The binder, a nanobody, covered an acidic helix and the edge of a neighbouring strand on a Gcp-like domain-containing protein from Candidatus Gottesmanbacteria. All structures and effects described here were computed, and none was confirmed by experiment.

Target sequence: MILYLDTAKRDEVKVSLKSAEGQVREKTAERGFSSQALLGVIEDLLGEAGVKISDLKGIEFFRGPGSYTGLKVGATVANTLGWFLKIPVNGQKNKIVLPDYE

Starting nanobody, numbered sequentially along the chain: QVQLVESGGGLVQPGGSLRLSCAASGFTISDYRMGWYRQAPGKQRELVARFLSFGRKYYADSVKGRFTISGDNAKNTVYLQMNSLKPEDTAVYYCNAYEKGSLLFPGDPPYWGQGTQVTVSS

Initially, the binder's CDR1 and CDR2 met target D44, while CDR3 lay against target L39 and E43. Each mutant was made from, and compared with, the best design so far, termed the reference.

The binder was altered by L104→I in CDR3, and its predicted grip on the target tightened. Leucine had packed against target L39 and E43; isoleucine also reached I42 and I53, suggesting that its branching suited this hydrophobic patch. The mutant became the reference.

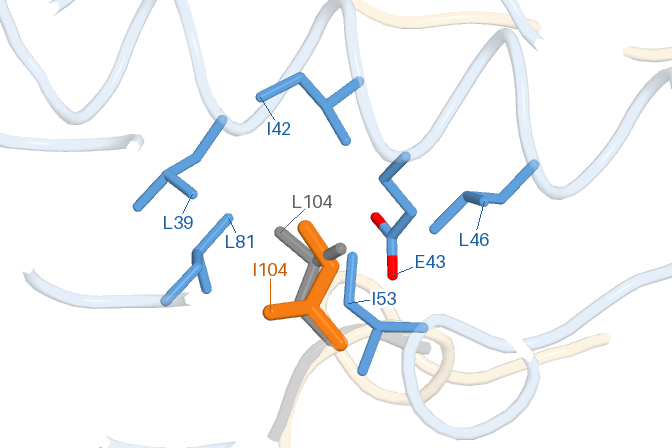
L104→I near target L39, I42, E43 and I53, with the old side chain gray, the new one orange and target residues blue. The close-ups each come from a single predicted structure, whose polar contacts are dashed; the text follows the consensus of the predictions, so the two can differ.

Following L103→S and F105→S in CDR3, the complex showed greatly impaired predicted binding, and no reliable pose emerged. Binder L103 had packed against target E43 and L46 and made backbone hydrogen bonds to E43 and I53, whereas F105 had no persistent contact. Serine may have been too small and polar, though neither substitution was isolated.

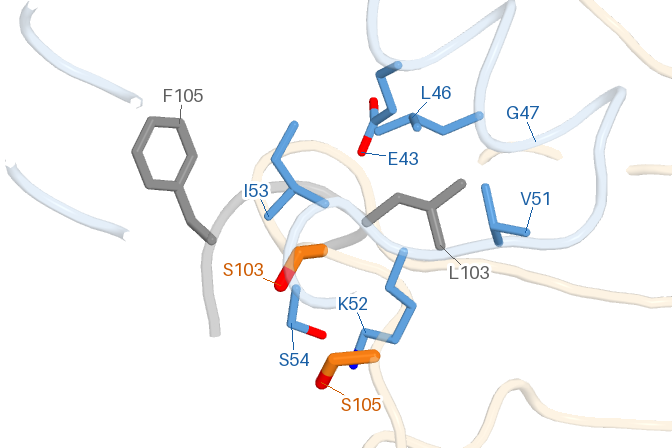
L103→S and F105→S, laid onto the reference pose, near target E43, L46 and I53.

In the computational screen, R56→K in CDR2 with L103→I was predicted to weaken binding sharply. Binder R56 had formed a salt bridge with target D44 while lying near the like-charged K27. Both substitutions preserved chemical character, yet the mutant could not be placed with confidence, perhaps because side-chain shape mattered.

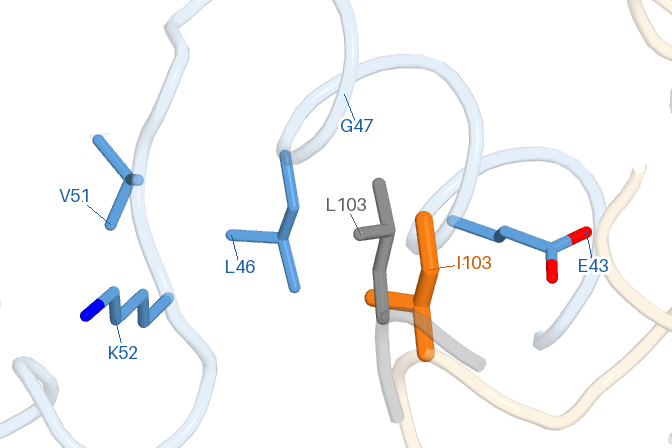
L103→I near target E43, L46 and G47.

The mutant carrying L52→F in CDR2, L103→P and F105→L had a far lower predicted affinity than the reference. Binder L52 had rested against target D44, but the new pose was uncertain. Proline lacks a backbone NH and could have disrupted the hydrogen bonding of binder position 103, although the other substitutions may have contributed.

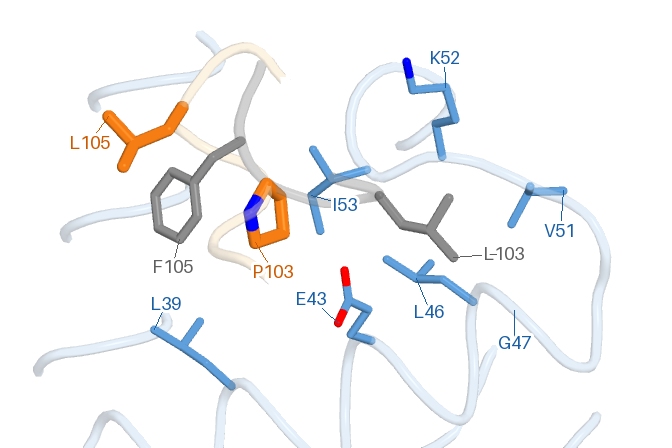
L103→P and F105→L, laid onto the reference pose, near target L39, E43 and I53.

Altering CDR3 by S102→N loosened the modelled grip. The backbone hydrogen bond to target E43 survived, and binder P106 gained packing against target I53. However, binder L103 lost its contacts with target L46 and I53, suggesting that the larger side chain shifted the loop.

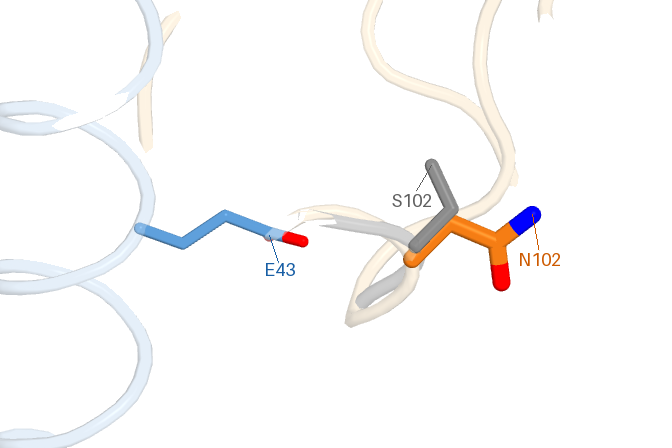
S102→N beside target E43.

Following Y98→A, E99→Y and L103→T in CDR3, predicted binding was severely impaired. Binder Y98 and L103 had both packed against target E43, which binder E99 only grazed. No dependable pose remained, possibly because the smaller alanine and threonine covered less of the helix.

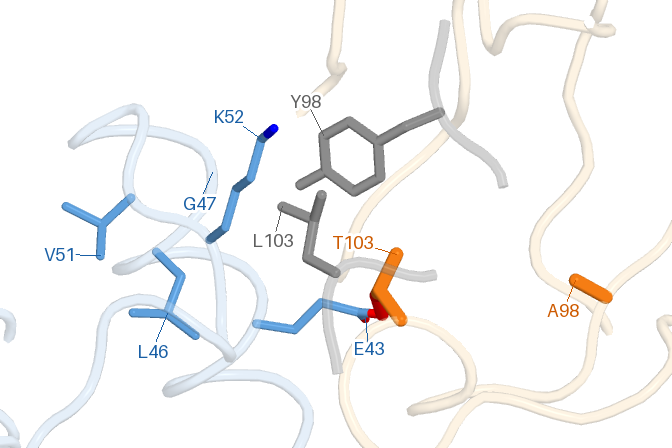
L103→T and Y98→A near target E43 and L46.

R33→G in CDR1 was predicted to weaken binding greatly, leaving the pose unresolved. The arginine had only brushed target D44 in the reference, so direct contact explained little. Its positive charge may have complemented the acidic helix, or glycine may have made the binder more flexible.

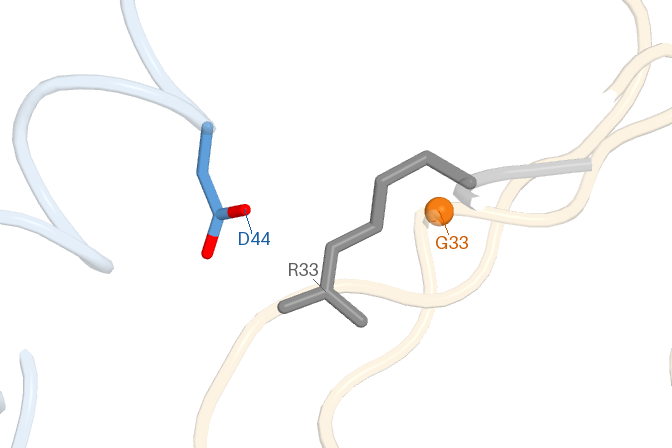
R33→G beside target D44.

Compared with the reference, the L52→N mutant had a much lower computed affinity. Leucine had packed against target D44, and with asparagine no trustworthy placement was found. A polar amide may have been costly to bury beside that carboxylate.

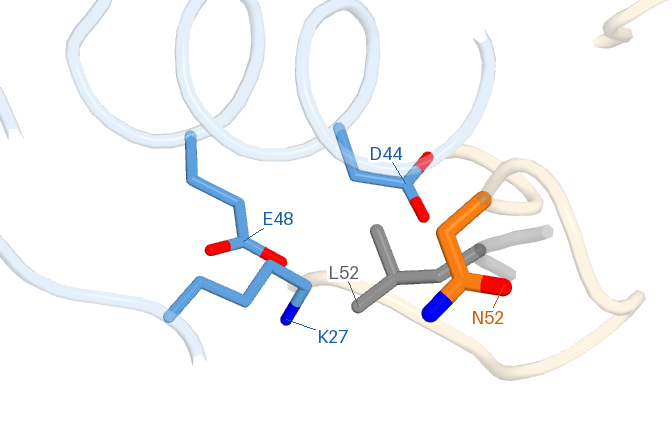
L52→N near target K27, D44 and E48.

The binder was altered by S53→R in CDR2, which loosened its predicted grip. Serine had sat against target G40 and hydrogen-bonded to D44 through both backbone and side chain. Arginine gave no well-defined pose despite its complementary charge, probably because it was too large for so close an approach.

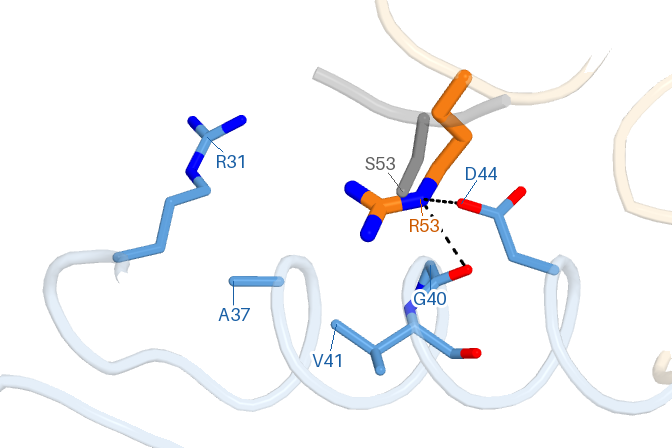
S53→R near target A37, G40, V41 and D44.

Following R56→K combined with L103→S, modelled binding was strongly impaired. Without a credible pose, the fate of binder R56's salt bridge to target D44 and of binder L103's packing was unknown. Every mutant replacing L103 had fared very poorly, which implicated the leucine, although it was never changed alone.

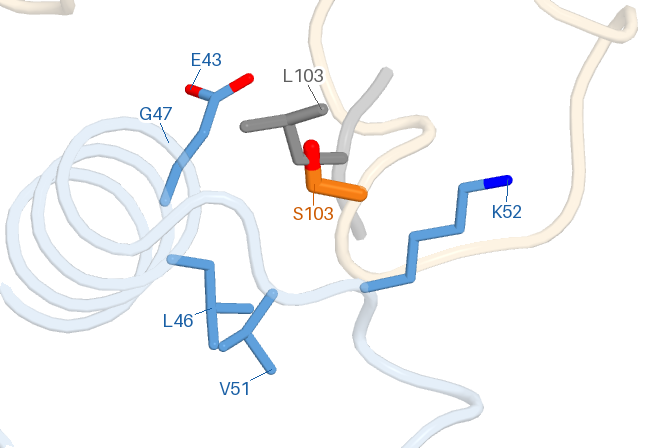
L103→S near target E43, L46 and G47.

F54→E in CDR2, together with G101→L and P106→G in CDR3, was predicted to strengthen binding. Binder L101 kept glycine's backbone hydrogen bond to target E43 and added packing against L39, while binder F105 reached target L81. Binder E54 retained little of phenylalanine's contact with target A37, and position 106 stayed unengaged. The new hydrophobic contacts may have outweighed binder L103's loss of target L46 and I53, but no substitution could be credited individually. This mutant became the reference.

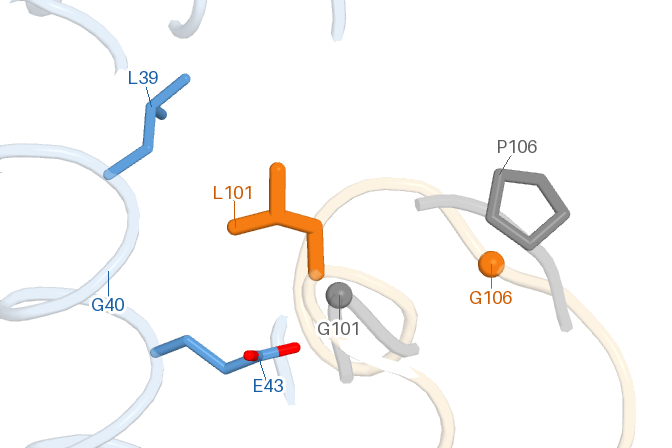
G101→L and P106→G near target L39, G40 and E43.

The L52→W, Y98→R mutant had a lower predicted affinity than the reference. Binder R98 added a salt bridge to target E43, W52 spanned target D44 and E48, and I104 gained contact with target I53. However, binder Y58 lost its packing against target E48, perhaps displaced by the bulky indole.

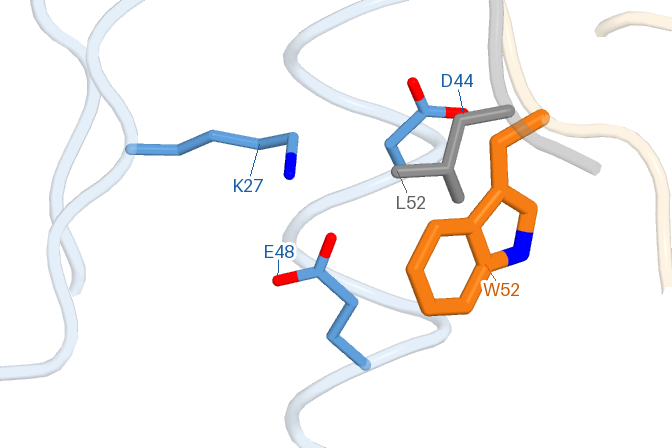
L52→W near target K27, D44 and E48.

Altering the binder by R33→K and F105→I greatly loosened its modelled grip. Where arginine had made only marginal contact, lysine formed salt bridges with target E43 and D44 and a hydrogen bond to the G40 backbone. Binder R56 traded its salt bridge to target D44 for packing against A29. Binder F105 had by then nestled against target L39, L81 and F84, and isoleucine lost this contact, a plausible but unisolated cause.

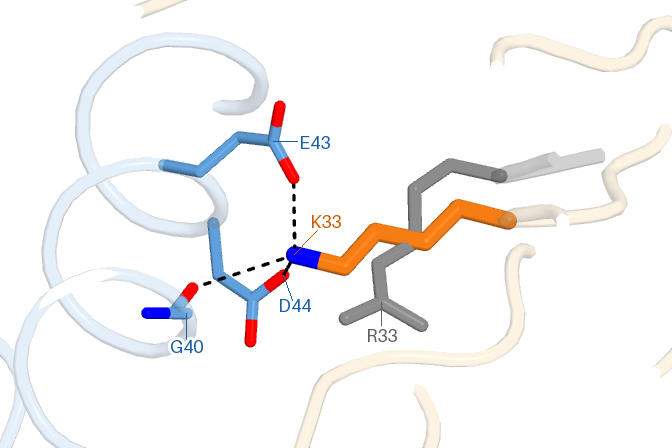
R33→K near target G40, E43 and D44.

Following R56→S, predicted binding was essentially unchanged, and the reference was retained. Serine gave up the salt bridge to target D44 but also escaped the like charge of target K27, while binder I104 gained packing against target I53. These effects may have cancelled.

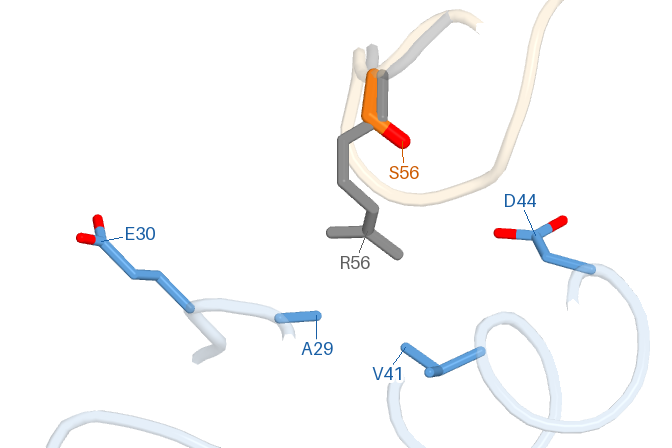
R56→S near target A29, E30, V41 and D44.

S53→D with Y98→T was predicted to weaken binding substantially, and the binder could not be reliably positioned. Aspartate replaced a hydrogen-bond partner of target D44 with a like charge, and threonine removed the ring that had lain against target E43. Either change could have been responsible.

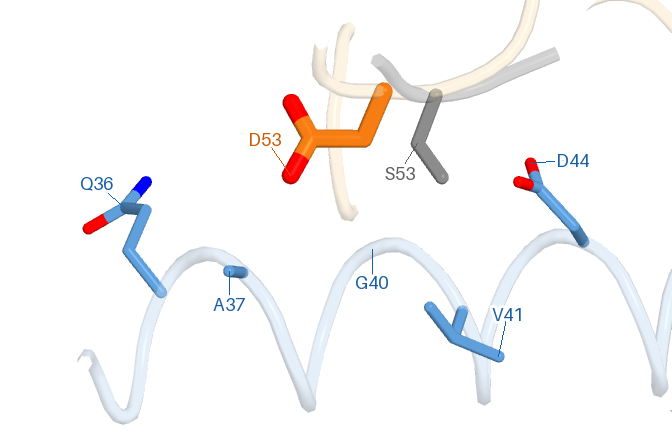
S53→D near target G40, V41 and D44.

With L52→G and Y58→F in CDR2, computed affinity was far higher than that of the reference. Glycine gave up most of leucine's contact with target D44, phenylalanine preserved tyrosine's packing against target E48, and binder I104 gained contact with target I53. Removing the leucine side chain or the tyrosine hydroxyl may have let the loop settle better, but the contacts did not explain so large an effect. This mutant became the reference.

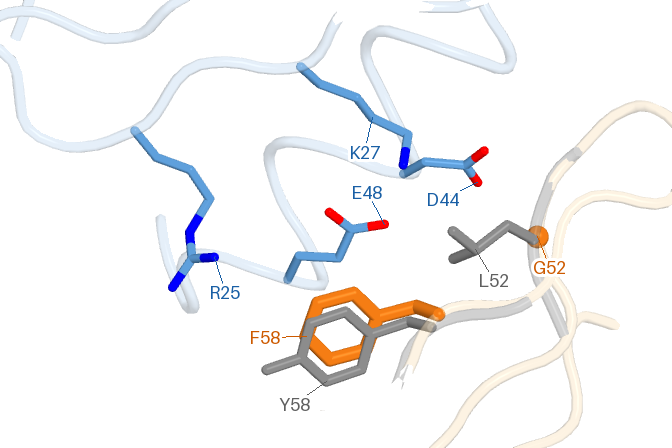
L52→G and Y58→F near target R25, K27, D44 and E48.

The binder was altered by F58→W and S102→H, and its predicted grip loosened. Tryptophan still packed against target E48, and histidine kept the backbone hydrogen bond to target E43. Binder R33 and R50 gained salt bridges to target E43 and D44, respectively, and binder L101 added packing on E43. However, the binder's framework L47 lost target E48, suggesting that the larger side chains disturbed the fit.

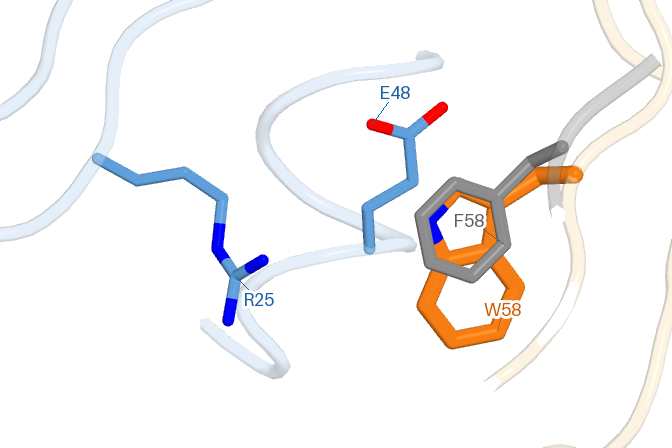
F58→W near target R25 and E48.

The best design overall carried L52→G, F54→E, Y58→F, G101→L, L104→I and P106→G. It had a confidently modelled interface and was predicted to bind far better than the starting nanobody.

Final sequence: QVQLVESGGGLVQPGGSLRLSCAASGFTISDYRMGWYRQAPGKQRELVARFGSEGRKFYADSVKGRFTISGDNAKNTVYLQMNSLKPEDTAVYYCNAYEKLSLIFGGDPPYWGQGTQVTVSS

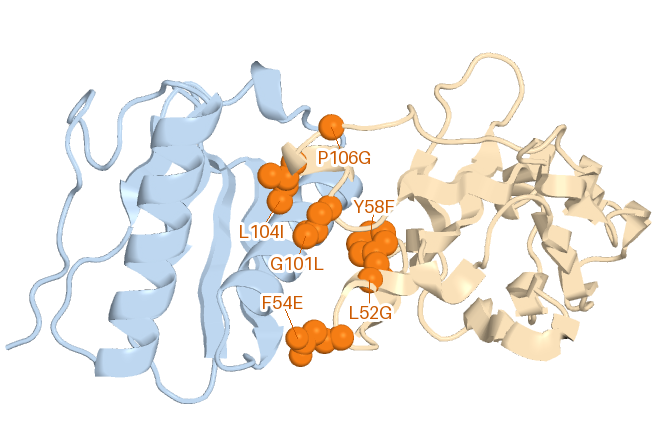
The final complex, with the target pale blue, the binder pale orange and side chains differing from the start shown as orange spheres.

Overall, the predictions favored hydrophobic CDR3 side chains around a network of backbone hydrogen bonds. Binder L101, I104 and the aromatic F105 together covered target L39, I42, I53, L81 and F84, while the backbone of binder residues 101–103 held target E43 and binder Y98 packed against it. The models preferred a small serine at binder position 102 and retention of L103 and R33. At target G40 and D44, they favored a small hydrogen-bond donor, binder S53. At target E48, they favored packing by binder L47 and F58, with glycine nearby at binder position 52, although that glycine and F58 were only introduced together. Binder R56 was dispensable in the background tested.

The predictions disfavored an amide at binder position 52 and arginine at 53, and mutants that included an aromatic ring at 52, aspartate at 53 or tryptophan at 58 also fared worse. Extra salt bridges to this acidic helix did not compensate in the models when nonpolar packing was lost.